Scientist: The target is the signal recognition particle 19 kDa protein from Candidatus Verstraetearchaeota, or possibly one domain of it. The site spans a helix and a neighbouring stretch, mostly loop, that is rich in basic residues.

The target's sequence is: MSRDRNYLVVWPAYFDSQRTRLEGRKVPKALSVEAPSVELIYEVCKELGLAPILELDKRLPRSHWEKSGRVLIKKVKKKTDLLMEIGKALHDKSLALKLKPGSKSK

The starting minibinder is: YSFSLSTKIRILIYYHNMYQDIKNNPGKYDKDDAAAVAAFMADLMKEVAKETGEELTIEELEKLL

In silico complex, binder last:
Amino acid sequence: MSRDRNYLVVWPAYFDSQRTRLEGRKVPKALSVEAPSVELIYEVCKELGLAPILELDKRLPRSHWEKSGRVLIKKVKKKTDLLMEIGKALHDKSLALKLKPGSKSK
Amino acid sequence: YSFSLSTKIRILIYYHNMYQDIKNNPGKYDKDDAAAVAAFMADLMKEVAKETGEELTIEELEKLL
Repeated sequence: MSRDRNYLVVWPAYFDSQRTRLEGRKVPKALSVEAPSVELIYEVCKELGLAPILELDKRLPRSHWEKSGRVLIKKVKKKTDLLMEIGKALHDKSLALKLKPGSKSK
Repeated sequence: YSFSLSTKIRILIYYHNMYQDIKNNPGKYDKDDAAAVAAFMADLMKEVAKETGEELTIEELEKLL
């Protein structure tokens, strides 16, 4: 139940480099991530202090994709600014994982 | 945000190269990509400058890797 109406729904599609803006991407393509996991987005939001709630069984309404999940965050500033902060942190974290020699498996 | 200095430098080089690619190939990217990448670079440059104690160029930072 939406007990606090001052929150935002954040979908993985918002940050997906494989989508166009019309397909739901909300951040610049050069700063998006290929097929970002909802779990990584949750971790990033937690690190940013946005009090995220992870909801694994949700689908983006306009997508015929399988369930992607979503993250609910506290709306502490404009949606566009929050999405840019999340996108930056997500992109940096994803890139750092690819650059480290021991970031595979486990 | 707690990457090592070397990881921060590698991310910064990635953004630098992407910024050059956007400038040379604008049709490949969204209209706002250059500005967004430049802002991310600037933030990370400030962080790196704090850790190194000086403002180094990308080329100088590469030598630290």

Colleague: Every structure and binding outcome here is a computer prediction, not a measurement. The binder's first helix lies against target His91, Asp92, Leu95 and Ala96, while its next loop and second helix meet target Arg21, Arg25 and Pro28 through Leu31. Each trial starts from the baseline, the best design so far.

Scientist: Gain, loss or no change from Y15T with D32I?

Colleague: A large predicted loss. Binder Tyr15 hydrogen-bonds to target His91 and Asp92, and binder Asp32 forms a salt bridge with target Arg21. The variant has no reliable placement, perhaps because threonine is too short and isoleucine uncharged.

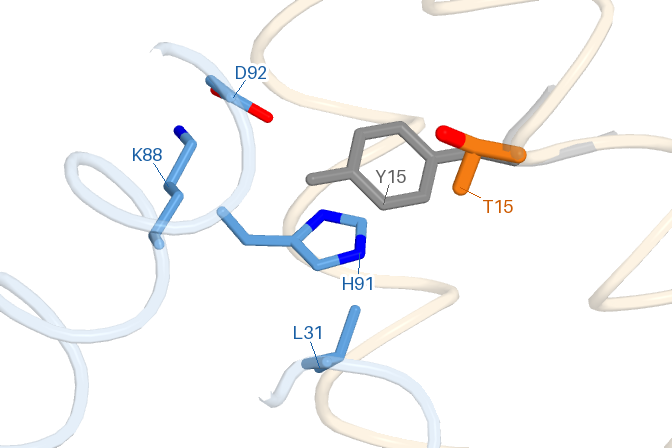
Y15T overlaid on the baseline pose, with the old side chain gray, the new orange, and target Leu31, Lys88, His91 and Asp92 blue. In every panel, a dashed line is a polar contact in that particular model; only those that persist from model to model count as bonds in the text.

Scientist: What happens to affinity with Y1Q?

Colleague: Predicted affinity falls, and the docking becomes uncertain. Tyr1, at the binder's tip, has no stable partner, so the contacts don't explain this.

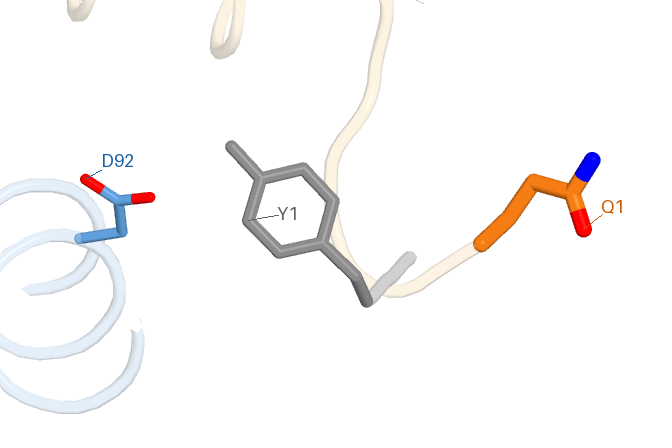
Y1Q overlaid on the baseline pose, with target Asp92.

Scientist: Imagine the baseline with only F3Y and Y14K. How does it compare?

Colleague: Its expected affinity is lower, and its position unclear. Binder Phe3 rests on target Asp92, Lys93 and Ala96, and binder Tyr14 on His91 and Leu95. Either an added hydroxyl or a charged chain replacing a ring could disturb that packing.

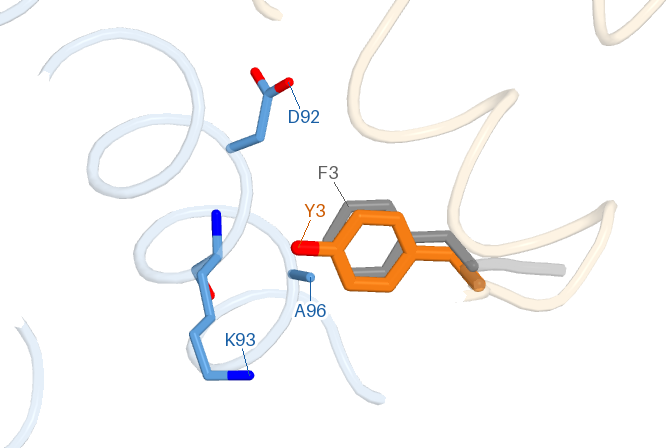
F3Y with target Asp92, Lys93 and Ala96.

Scientist: Does F3K with E62L retain, exceed or fall short of baseline binding?

Colleague: It falls far short in the prediction, with no dependable pose. Lysine removes binder Phe3's ring and may repel target Lys93. Binder Glu62, in the third helix, has no lasting contact, but its mutation could matter too.

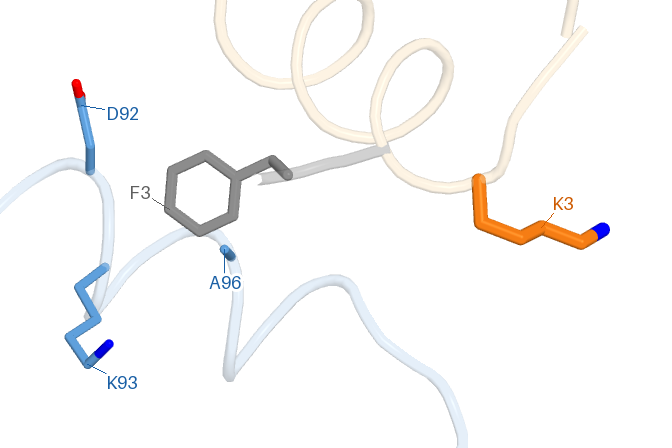
F3K overlaid on the baseline pose, with target Asp92, Lys93 and Ala96.

Scientist: What do R10L and D43N do to binding?

Colleague: They leave predicted binding about the same. Binder Leu10 packs against target Leu99, which Arg10 only grazes, while binder Asn43 loses Asp43's faint contact with target Lys88. These changes may be minor or may cancel, and neither is kept.

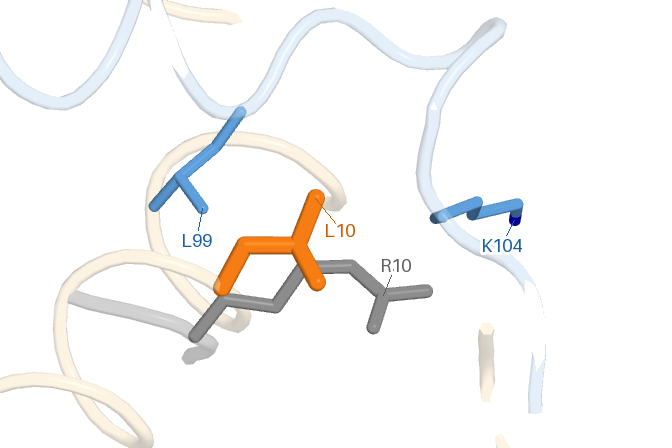
R10L with target Leu99 and Lys104.

Scientist: Is D30W with D32Q a gain, a loss or neither?

Colleague: A large computed loss, with no settled pose. Both binder aspartates pair with target Arg21, and Asp30 also engages target Arg25 and the Lys29 backbone. This basic patch probably needs some opposing charge.

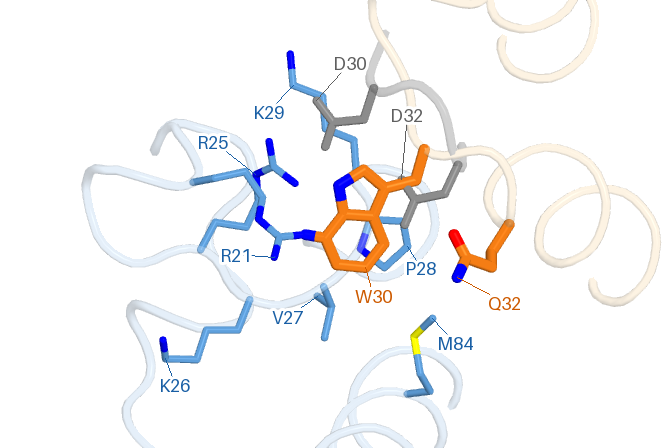
D30W and D32Q with target residues including Arg21, Arg25, Pro28 and Lys29.

Scientist: How does affinity respond to Y15R with D33Q?

Colleague: Modelled affinity drops sharply, and the placement is unreliable. Arginine may not reproduce binder Tyr15's fit against target His91 and Asp92. Binder Asp33 hydrogen-bonds to the backbone of target Lys29 and Ala30, which may suit a short acid better than a longer amide.

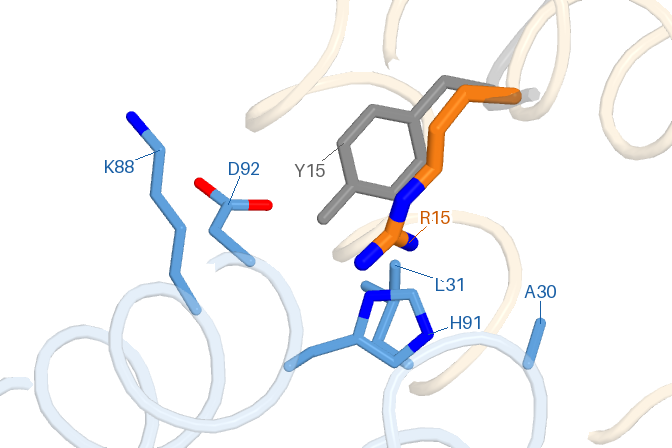
Y15R overlaid on the baseline pose, with target Lys88, His91 and Asp92.

Scientist: Suppose only R10I and V37A are introduced. How does affinity compare?

Colleague: It is predicted to be much lower, with no clear docking. Binder Arg10 only brushes target Leu99, as binder Val37 does Ala30 and Leu31, so contacts explain little. The binder's own helices might be disturbed.

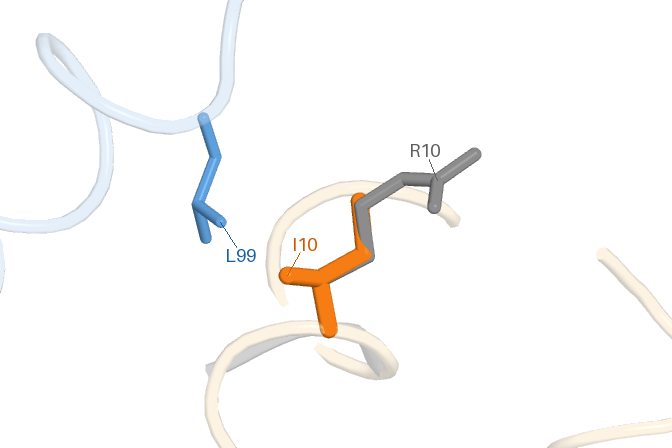
R10I overlaid on the baseline pose, with target Leu99.

Scientist: Does Y29W with L44Y match, exceed or trail the baseline?

Colleague: It exceeds it in predicted binding and becomes the baseline. In the binder's loop, Trp29 lies against target Lys29 and Ala30, whereas Tyr29 only skims Ala30, and the binder's Lys28 backbone gains a hydrogen bond to target Lys29. In the second helix, Tyr44 touches and hydrogen-bonds to target Asp92, where Leu44 has no steady partner. Both larger side chains plausibly help by reaching farther.

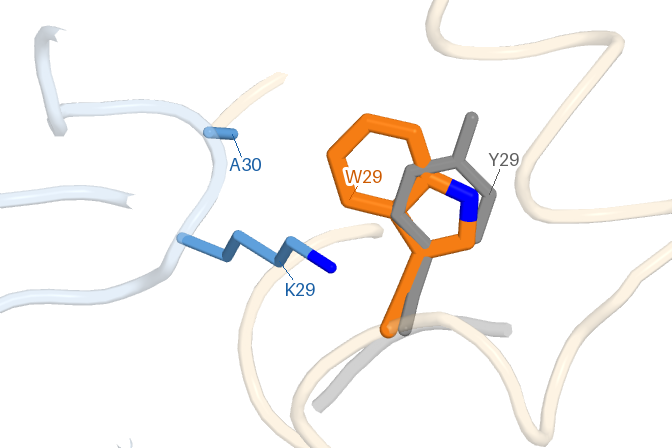
Y29W with target Lys29 and Ala30.

Scientist: Explain what E55K does to binding.

Colleague: It leaves computed binding essentially unchanged and isn't kept. Neither side chain at this binder loop position steadily contacts the target, which probably explains why reversing the charge matters little.

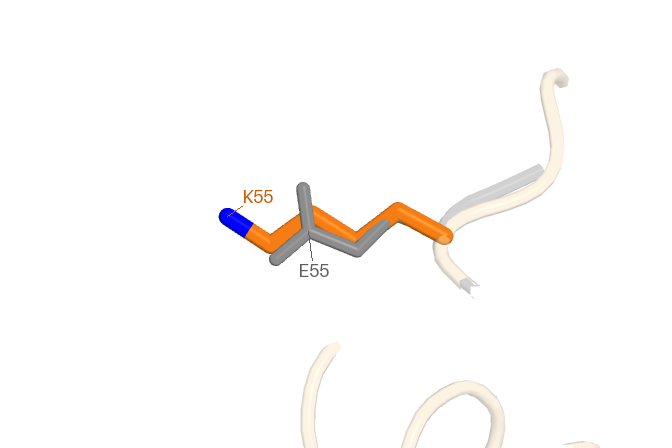
E55K, with no target residue close enough to draw.

Scientist: Gain, loss or no change from D32R?

Colleague: A predicted loss. Binder Arg32 still leans on target Pro28, but the salt bridge to target Arg21 gives way to neighbouring positive charges. Repulsion may shift the binder's loop, since its Asp30 loses target Arg25, and its Lys28 and Asp30 both lose hydrogen bonds to target Lys29.

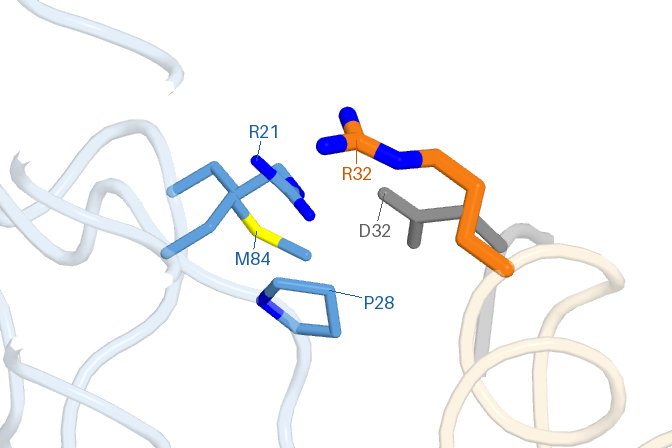
D32R with target Arg21, Pro28 and Met84.

Scientist: What happens to affinity with A36D and Y44L?

Colleague: Expected affinity falls steeply, with no trustworthy pose. Leucine cannot make binder Tyr44's hydrogen bond to target Asp92. Binder Ala36 has no steady contact in this baseline, but sits against target Pro28 and Leu31 in the starting design, a nonpolar spot that may reject a charge.

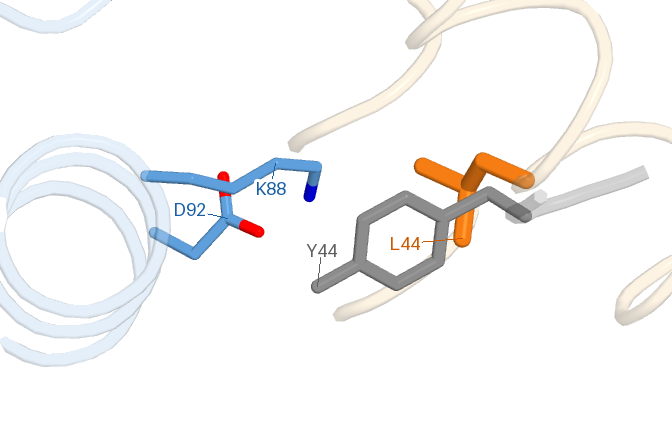
Y44L with target Lys88 and Asp92.

Scientist: Picture the baseline with F40Q alone. How does it compare?

Colleague: Its predicted affinity is much higher, making it the new baseline. In the binder's second helix, Phe40 contacts target Leu31 and Lys88. Gln40 gives up Leu31, keeps Lys88 and adds a hydrogen bond to target Asp92. An amide seems to suit these charged neighbours better than a ring, even though binder Asp30 loses its bond to the target's Lys29 backbone.

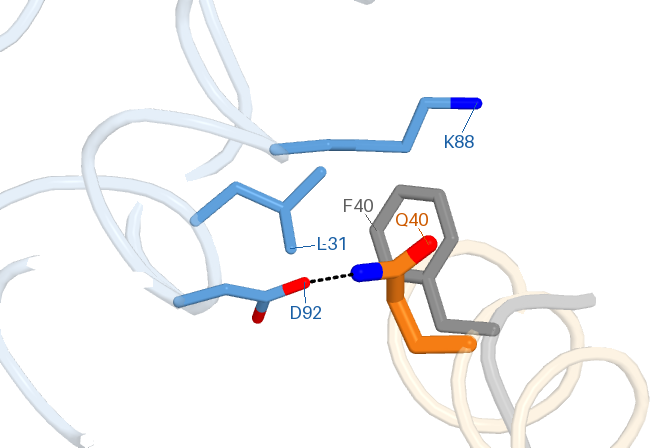
F40Q with target Leu31, Lys88 and Asp92.

Scientist: Does Y14M with D33Q retain, exceed or fall short of that binding?

Colleague: It is predicted to fall far short, and cannot be placed reliably. Methionine lacks the flat ring that binder Tyr14 lays on target His91 and Leu95, and glutamine may spoil binder Asp33's bonds to the target's backbone. D33Q accompanies a large loss again, but its own share is unknown.

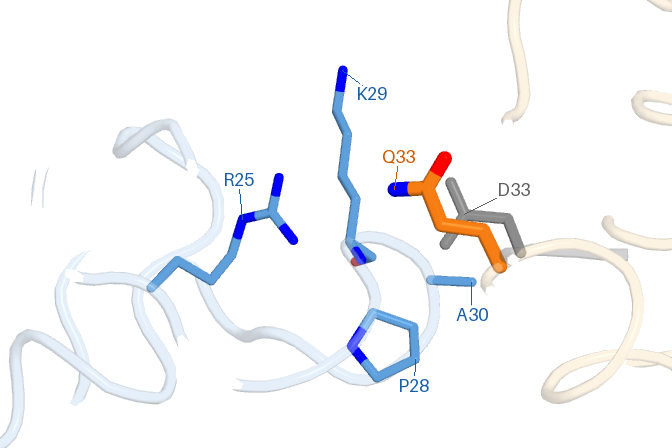
D33Q overlaid on the baseline pose, with target Arg25, Pro28, Lys29 and Ala30.

Scientist: What do A36E and Q40F do to binding?

Colleague: They severely impair modelled binding and leave the pose in doubt. Q40F undoes a large gain, removing the amide that bonds to target Asp92. A36E may add to the cost by putting a charge where binder Ala36 meets target Pro28 and Leu31.

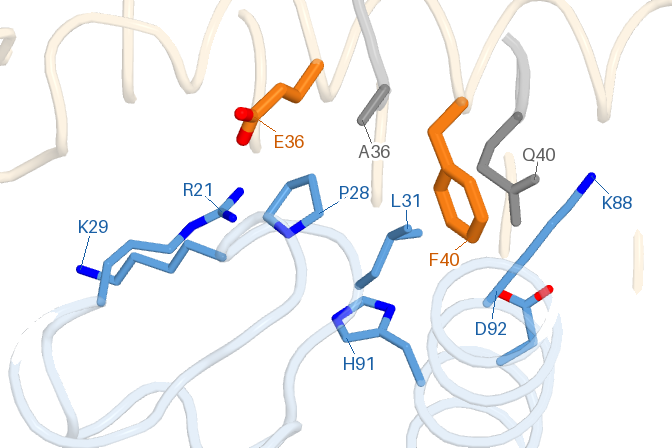
Q40F and A36E with target residues including Pro28, Leu31, Lys88 and Asp92.

Scientist: Is Y1Q with A36V a gain, a loss or no change?

Colleague: A predicted gain, and both are kept. Binder Gln1 rests on target Ala89, whereas Tyr1 only grazes Glu47. Binder Val36 keeps alanine's contacts with target Pro28 and Leu31, perhaps filling the space better, and target Arg21 switches its salt bridge from binder Asp32 to Asp30. Y1Q alone is unfavorable in the starting design, which hints at valine, but the baseline has changed, so neither can take the credit.

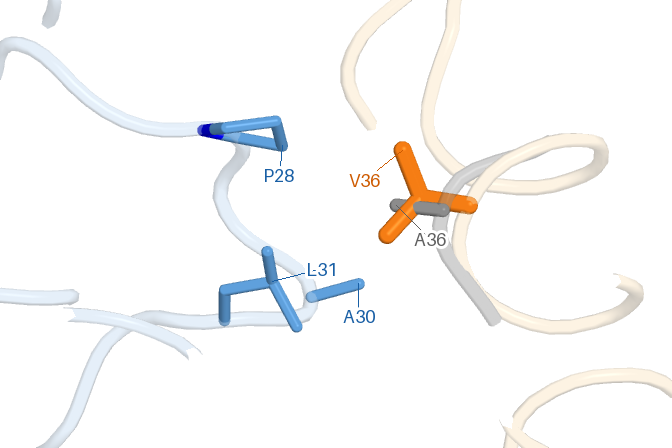
A36V with target Pro28, Ala30 and Leu31.

Scientist: Which design is best overall?

Colleague: That one, carrying Y1Q, Y29W, A36V, F40Q and L44Y. Its interface is modelled with confidence, and its predicted binding is far better than the starting design's.

Its sequence is: QSFSLSTKIRILIYYHNMYQDIKNNPGKWDKDDAAVVAAQMADYMKEVAKETGEELTIEELEKLL

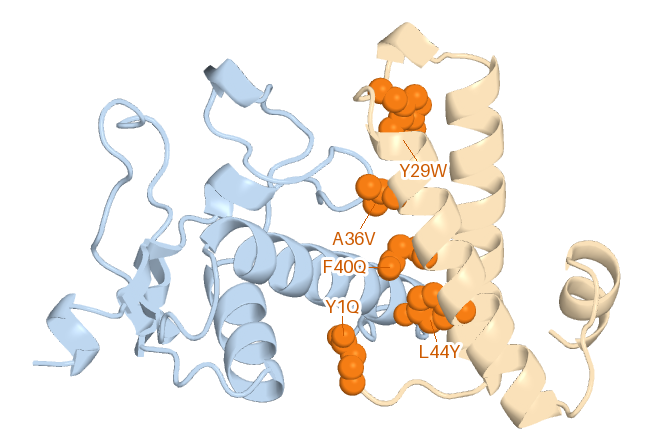
The final complex, with the target pale blue, the binder pale orange and the side chains changed from the start as orange spheres.

Scientist: So what does this target want from a binder?

Colleague: Along the target's helix, the predictions favor aromatic packing from binder Phe3, Tyr14 and Tyr15, and neutral hydrogen-bonding side chains around target Asp92. Binder Tyr15 and Tyr44 both bond to it. Gln40 gives the only gain traced to a single mutation, although the final model shows just its packing on target Lys88.

At the basic stretch, they favor acids at binder positions 30 and 32 near the target's arginines, a short acid at 33 for the backbone, tryptophan at 29, and a compact nonpolar residue at 36 against target Pro28 and Leu31.

They disfavor a positive charge at binder position 32. On the less certain evidence of paired mutations, they also disfavor acids at 36, neutral replacements for those aspartates, and removing the rings that face the target's helix.